# A nanobody against a clostridial MobA-like protein

The site on this MobA-like NTP transferase domain-containing protein from Clostridia poses a problem of mixed chemistry. A binder must cover nonpolar side chains on a strand and its neighboring helices while accommodating the acidic groups and backbone atoms around them. Every structure and binding effect described here came from computation, not measurement.

Target: MKIAAVLMAAGASSRFGECKLIKEFASRPMFEYALDALPADKLCAVAVVSGRAEILAAAEARGFIPVLNDRPEDGPPRTIRLGMEAVGDADGIMFMVADQPLLRRESVAGEIDFFAKNAGSIVAMGHGARRGNPVIFPREFFDELKALRGERGGGAVMAAHRERKMLYQLENE

Starting nanobody: QVQLQESGGGLVQAGGSLRLSCAASGSVSNILFMGWYRQAPGKQREFVAISGRVRNTYAGSVKGRFTISRDNAKNTVYLQMNSLEPEDTAVYYCNVIIGNSNYWGQGTQVTVSA

A model of the two together, with the target as the first chain:
């Protein structure tokens, strides 16, 4: 089973040229925590989509595909399309945000394994009743994801298909 | 100031080959990335390939058919496109990232006839 990942790292850089993903969390840039949480050995391809050269260079150093989005103001649909086209054909695509510094690689790896055993479902990460990123979509939803417009992200596809969602539950944070 | 000069586009039959080039001039020391994106009619611009300092990477749809290469002495990037398909028809844009700035070429048309 081929599962790819798209790291959504474009949206935090739009106003005044500031990018919160470059700001430090616990003495490291926030985007580095997201890059380190990606279990590359379990993914057939990883695209990192950003308008920031620093983030793109860090992606290259880790063997990920550095994809420029120089129009982050166009919203999440542009980032989603760019990432999906870059990773190409897959059985599932995981979307991960770059501003979750507490997300552990082991948790992401577990979610990927859970999806592989439940490949007909949209898998979101859960902690109790909460749901969040990363989210893994099976191929069935790729055309719908590529058709998103405006400010809507993968959450819109999940909302339209609530009966198709499963949660990978974390016992702790 | 950075200027990009693209060349190599044109019309080719399916199964054929083309080689695109893009030469960067002006304030071009320390180029981080040189790459190619494309935009088909009625579609948005999409990633094709990028050459960084460490490696070359490709969109899944072109992997195995396209080869990106870079001549750092000439600040020039090339895209060798083999086994072309009608779906490869698009305007191809060179992109160069230097420091915190990025630059786009004006685009070159590639048309693949059935």
């Amino acid at each position: 089973m081929k599962i790819a990942a798209v790291l959504m790292a474009a949206g935090a850089s739009s106003r005044f040229g500031e990018c919160k993903l470059i700001k430090e969390f616990a003495s490291r840039p926030m985007f580095e925590y997201a890059l380190d949480a990606l279990p590359a050995d379990k993914l057939c391809a990883v695209a990192v989509v950003s308008g920031r050269a620093e983030i793109l260079a860090a992606a290259e150093a880790r063997g990920f595909i550095p994809v420029l989005n120089d129009r982050p103001e166009d919203g999440p649909p542009r980032t989603i399309r760019l990432g999906m086209e870059a990773v190409g054909d897959a059985d599932g695509i995981m979307f991960m945000v770059a501003d979750q510094p507490l997300l552990r690689r082991e948790s992401v790896a577990g979610e990927i394994d859970f999806f592989a055993k439940n490949a007909g479902s949209i898998v979101a990460m859960g902690h109790g009743a909460r749901r969040g990123n990363p989210v893994i979509f099976p191929r069935e939803f790729f055309d719908e994801l590529k058709a998103l417009r405006g400010e809507r992200g993968g959450g819109a596809v999940m909302a339209a298909h609530r009966e198709r969602k499963m949660l990978y539950q974390l016992e702790n944070e | 100031q950075v200027q990009l000069q693209e060349s190599g586009g044109g019309l080719v039959q399916a199964g054929g080959s083309l080689r695109l080039s893009c030469a960067a001039s002006g304030s071009v020391s320390n180029i981080l990335f040189m790459g190619w994106y494309r935009q088909a009619p009625g579609k948005q611009r999409e990633f094709v390939a990028i050459s960084g300092r460490v490696r070359n990477t490709y969109a899944g749809s072109v992997k195995g058919r396209f080869t990106i290469s870079r001549d750092n002495a000439k600040n020039t990037v090339y895209l060798q496109m083999n086994s072309l398909e009608p779906e490869d028809t698009a305007v191809y844009y060179c992109n160069v990232i230097i420091g915190n700035s990025n630059y786009w070429g004006q685009g070159t048309q590639v048309t693949v006839s059935a």

Residues are numbered sequentially along each chain, not by an antibody scheme. In the starting model, the binder's Phe33, Phe47, Ile50 and Ile97 covered the target's nonpolar surface, and its CDR2 loop hydrogen-bonded to target Glu60. Every swap was made in the binder, and each mutant was compared with the incumbent, the best design up to that point.

Mutant 1. Changing arginine 53 to serine in CDR2 and asparagine 102 to glutamine in CDR3 sent computed binding sharply down. Arg53 had hydrogen-bonded to target Glu60 through its backbone, and Asn102 had rested against target Leu68. Serine retains that backbone and glutamine the amide, yet no reliable pose emerged, and the two effects could not be separated.

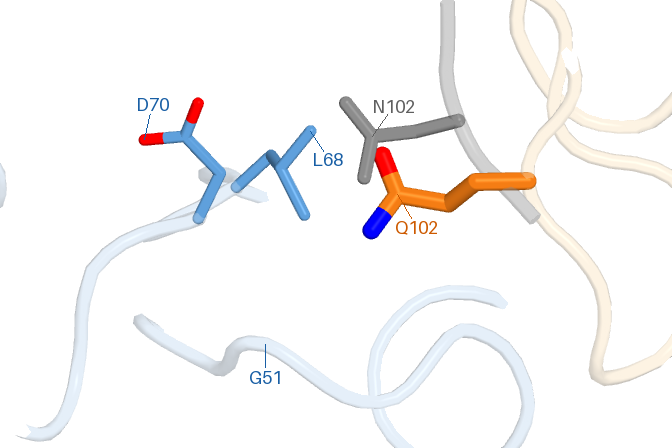
Asparagine 102 to glutamine near target Gly51, Leu68 and Asp70, with the old side chain gray, the new one orange and target residues blue. Throughout, dashed lines are the polar contacts of just the one model drawn; the discussion ignores those that don't recur across predictions.

Mutant 2. Glycine 52 to tryptophan in CDR2, with glycine 99 to alanine in CDR3, was computed to be highly unfavorable. The glycines had only grazed target Glu60 and Ala53, respectively. The mutant could not be placed with confidence, perhaps because the bulky indole crowded CDR2.

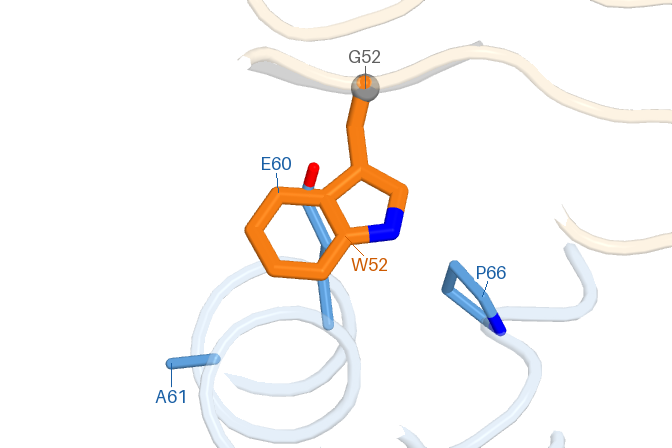
Glycine 52 to tryptophan, overlaid on the earlier pose, with target Glu60, Ala61 and Pro66.

Mutant 3. With phenylalanine 33 to asparagine in CDR1, predicted affinity was far lower. The ring had lain across target Leu56, Ala57, Glu60 and Pro66. A small polar amide presumably could not cover this largely nonpolar patch, and the model found no dependable complex.

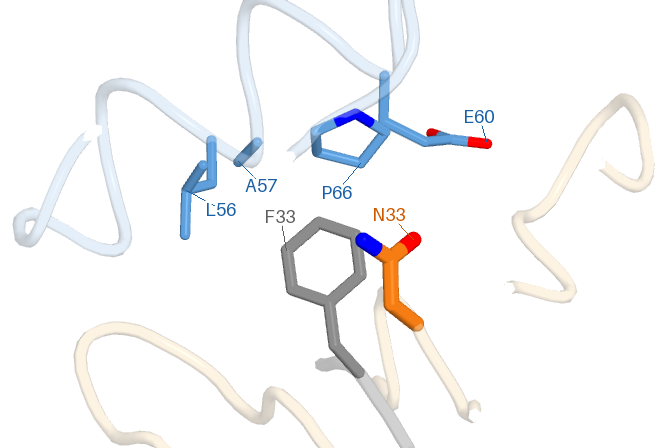
Phenylalanine 33 to asparagine beside target Leu56, Ala57, Glu60 and Pro66.

Mutant 4. Asparagine 95 to glycine and asparagine 100 to aspartate, both in CDR3, were predicted to diminish binding greatly. Asn95 had brushed target Leu68, and Asn100 target Ala53 and Glu54. Repulsion from Glu54 or a looser loop base might account for the uncertain pose, but neither swap was tested alone.

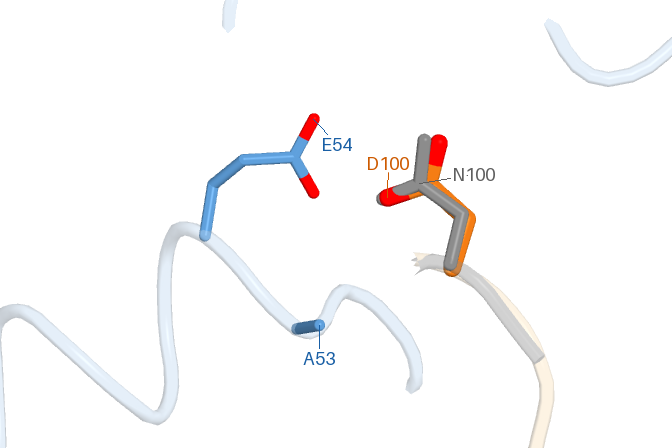
Asparagine 100 to aspartate, overlaid on the earlier pose, near target Ala53 and Glu54.

Mutant 5. For phenylalanine 33 to tryptophan with arginine 53 to tyrosine, computed binding fell steeply. The indole still covered target Leu56, Ala57 and Glu60 and added a hydrogen bond to Glu60, but left Pro66. Tyr53 kept its backbone bond. The nanobody shifted, however, so its Tyr37 lost a hydrogen bond to the target Leu68 backbone and its Phe47 left target Val67. These losses apparently outweighed both the new bond and the separation of binder Glu46 from like-charged target Glu85.

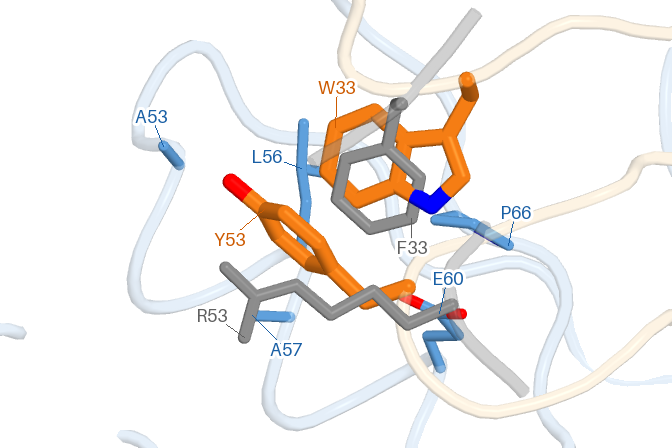
Phenylalanine 33 to tryptophan and arginine 53 to tyrosine, with target Leu56, Ala57, Glu60 and Pro66.

Mutant 6. Threonine 57 to valine in CDR2 was computed to be strongly unfavorable. Threonine had leaned on target Ile65, and valine, similar in shape and more hydrophobic, might have suited that neighbor. Instead the binding mode became uncertain, which the contacts did not explain.

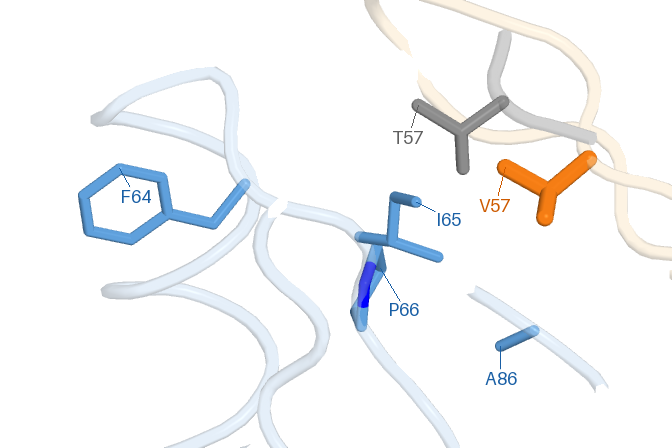
Threonine 57 to valine near target Phe64, Ile65, Pro66 and Ala86.

Mutant 7. Leucine 32 to aspartate in CDR1, together with arginine 53 to leucine, left predicted affinity much lower. Leu32 had lightly touched target Ala53, while Arg53 had bonded to target Glu60 through its backbone. No credible pose remained, possibly because the pair made the binder more negative beside an acidic helix.

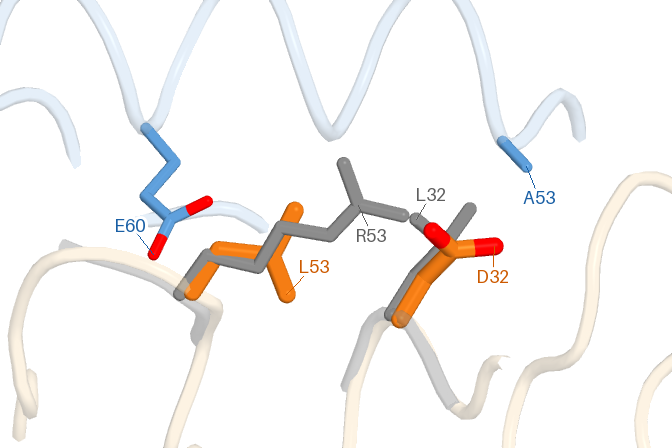
Leucine 32 to aspartate and arginine 53 to leucine, with target Ala53 and Glu60.

Mutant 8. Asparagine 102 to leucine was predicted to diminish binding severely. Although Asn102 had packed against target Leu68, the nonpolar replacement gave no trustworthy complex. With target Asp70 nearby, the position may call for a particular polar group.

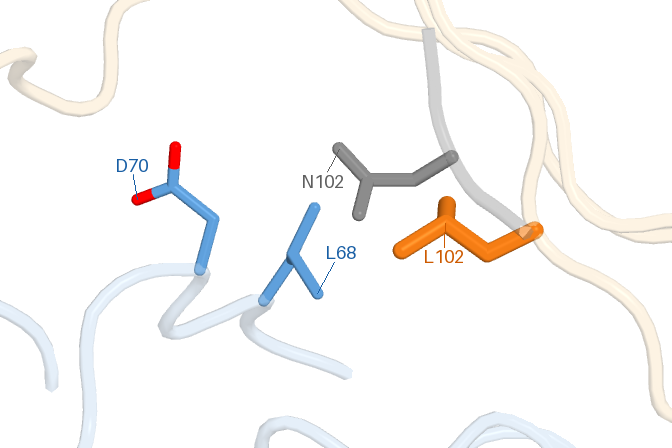
Asparagine 102 to leucine beside target Leu68 and Asp70.

Mutant 9. After isoleucine 97 to serine and asparagine 102 to serine, computed binding went far down. Both CDR3 residues had contacted target Leu68. Shortening them together probably uncovered that leucine, although the complex was too uncertain to show it.

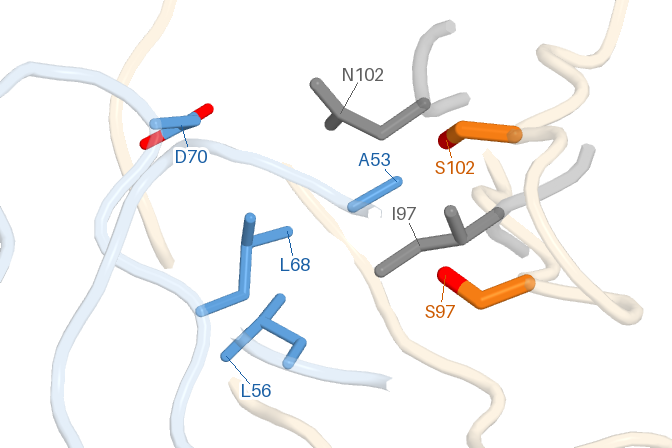
Isoleucine 97 to serine and asparagine 102 to serine, with target Leu56, Leu68 and Asp70.

Mutant 10. Phenylalanine 33 to histidine with arginine 55 to proline in CDR2 was computed to be very unfavorable. Arg55 had hydrogen-bonded to target Glu60 and packed against it and Gly63. Proline lacks a backbone NH, and histidine is more polar than the ring that had covered target Leu56 and Pro66. Either could have cost the mutant its defined pose.

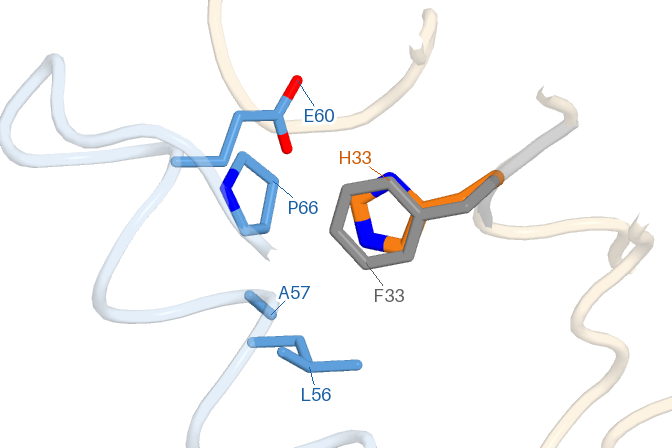
Phenylalanine 33 to histidine, overlaid on the earlier pose, with target Leu56, Ala57, Glu60 and Pro66.

Mutant 11. Predicted affinity was much lower with isoleucine 97 to leucine. The isomer preserved size and hydrophobicity, yet the contact with target Leu68 gave way to an unreliable pose. Branching next to the backbone may matter here, for packing or for loop shape.

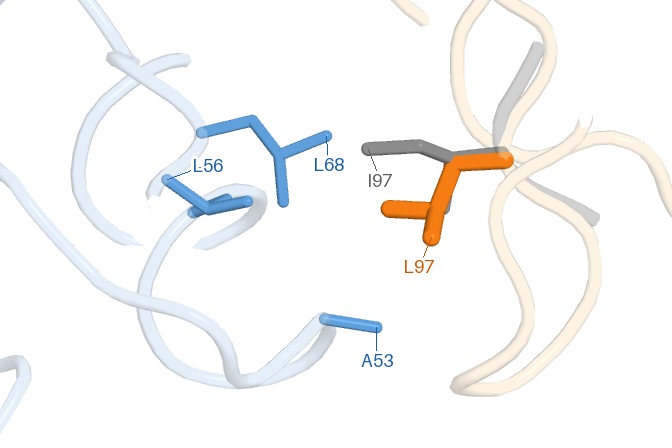
Isoleucine 97 to leucine near target Ala53, Leu56 and Leu68.

Mutant 12. Arginine 53 to histidine and valine 54 to proline drove computed binding steeply down. Both backbones had hydrogen-bonded to target Glu60, and Val54 had also packed against it. No convincing complex formed, plausibly because proline removed a donor and constrained CDR2, though histidine may have contributed.

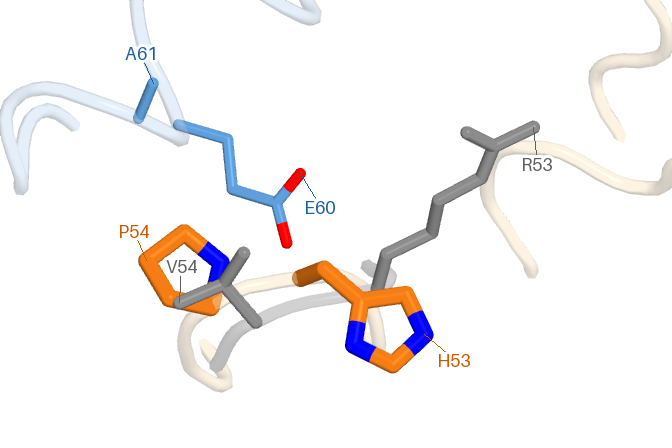
Valine 54 to proline and arginine 53 to histidine, overlaid on the earlier pose, with target Glu60 and Ala61.

Mutant 13. Phenylalanine 33 to methionine was predicted to diminish binding. Methionine reached target Pro66 but not Leu56, Ala57 or Glu60. Binder Val54 and Ile97 also lost their packing on target Glu60 and Leu68, respectively. Binder Gln44 gained a hydrogen bond to target Arg81, and binder Trp104 met Leu68, but these evidently did not replace the ring's broad coverage.

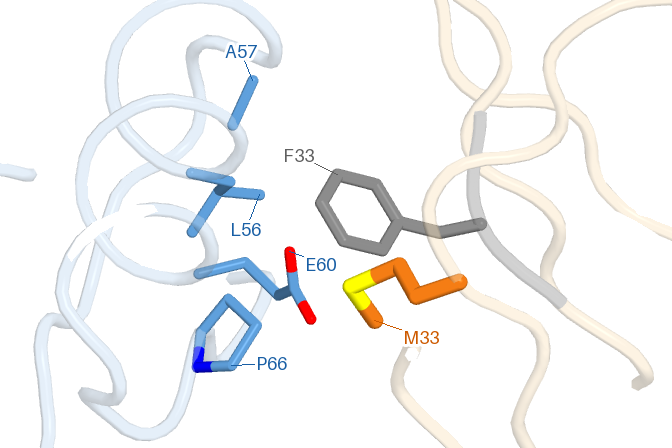
Phenylalanine 33 to methionine beside target Leu56, Ala57, Glu60 and Pro66.

Mutant 14. With tyrosine 58 to leucine in CDR2, computed binding went up. Tyrosine had only skimmed target Ile65 and Ala86, and leucine made no lasting target contact, while binder Asn102 gained packing against target Asp70. The benefit was therefore probably indirect, perhaps a subtle reseating of the nanobody. This mutant became the incumbent.

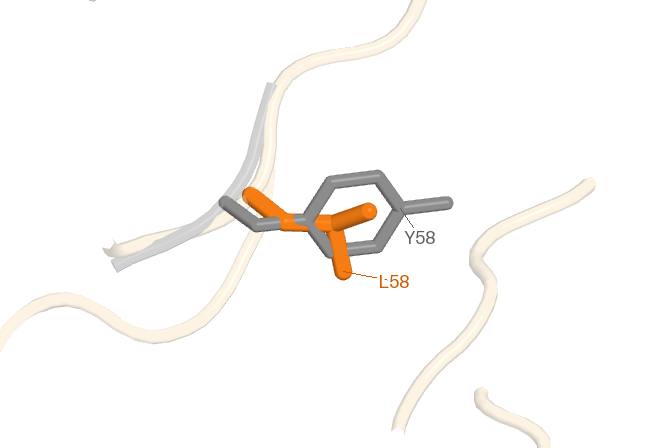
Tyrosine 58 to leucine, with no target residue near enough to be drawn.

Mutant 15. Asparagine 102 to glutamine, now made alone in the Leu58 incumbent, was computed to be highly unfavorable. Asparagine had fitted against target Leu68 and Asp70, whereas glutamine yielded no secure pose. As leucine had also fared badly, the position seemed to need both the amide and its short reach.

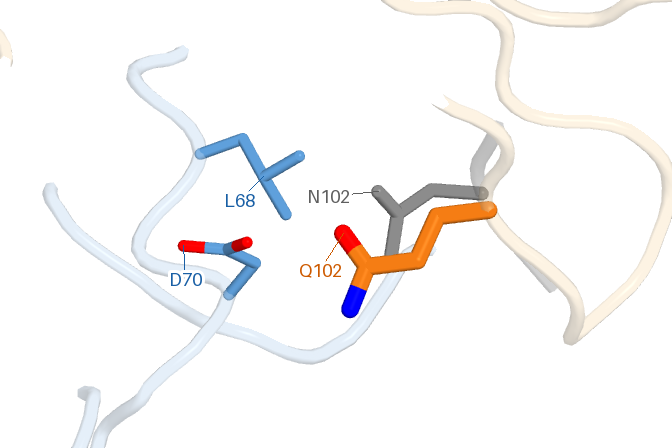
Asparagine 102 to glutamine beside target Leu68 and Asp70.

Mutant 16. Threonine 57 to alanine with glycine 99 to serine was predicted to boost binding. Ala57 of the binder still packed against target Ile65, and Ser99, like glycine, only grazed target Ala53. These unchanged contacts did not explain the gain, and neither swap could be credited alone. Both were carried forward.

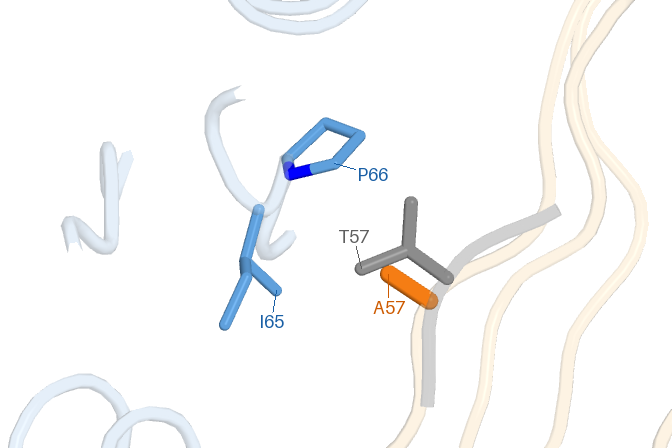
Threonine 57 to alanine near target Ile65 and Pro66.

The best design was mutant 16, which combined tyrosine 58 to leucine, threonine 57 to alanine and glycine 99 to serine. Its predicted affinity was far higher than that of the starting nanobody. Its confidently modelled interface kept the original contacts, while binder Tyr37 also packed against target Leu82, and binder Asn102 packed against and hydrogen-bonded to target Asp70.

Final nanobody: QVQLQESGGGLVQAGGSLRLSCAASGSVSNILFMGWYRQAPGKQREFVAISGRVRNALAGSVKGRFTISRDNAKNTVYLQMNSLEPEDTAVYYCNVIISNSNYWGQGTQVTVSA

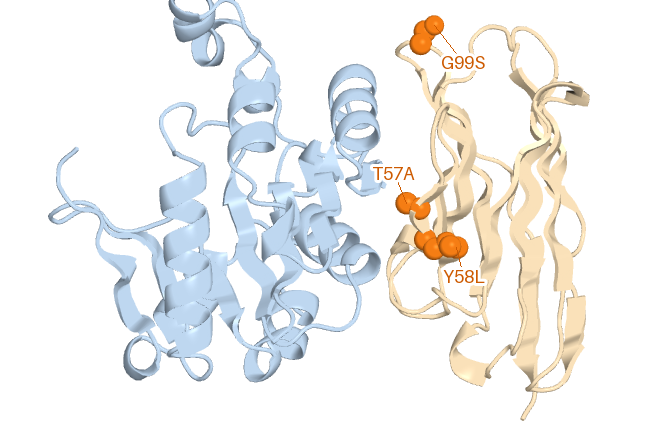
The final complex, with the target pale blue, the binder pale orange and side chains that differ from the start as orange spheres.

For this target, the predictions favored closely fitted nonpolar side chains: phenylalanine at binder position 33 over target Leu56, Ala57 and Pro66, and isoleucine at 97 against target Leu68. Binder Phe47 and Ile50, never varied, covered target Ile65 to Val67. The polar anchors were the backbone of binder residues 53 to 55 at target Glu60, binder Tyr37 and Gly60 at the backbones of target Leu68 and Ala86, and binder Trp104 and a short amide at 102 beside target Asp70.

The computed gains came at the margins, with leucine at binder position 58 and the pairing of alanine at 57 with serine at 99. The predictions argued against even conservative swaps at 33, 97 and 102, and against valine at 57. Less certainly, since these swaps came in pairs, they also disfavored replacing Arg53, placing proline or bulk at binder positions 52 to 55, and adding negative charge near target Glu54 and Glu60.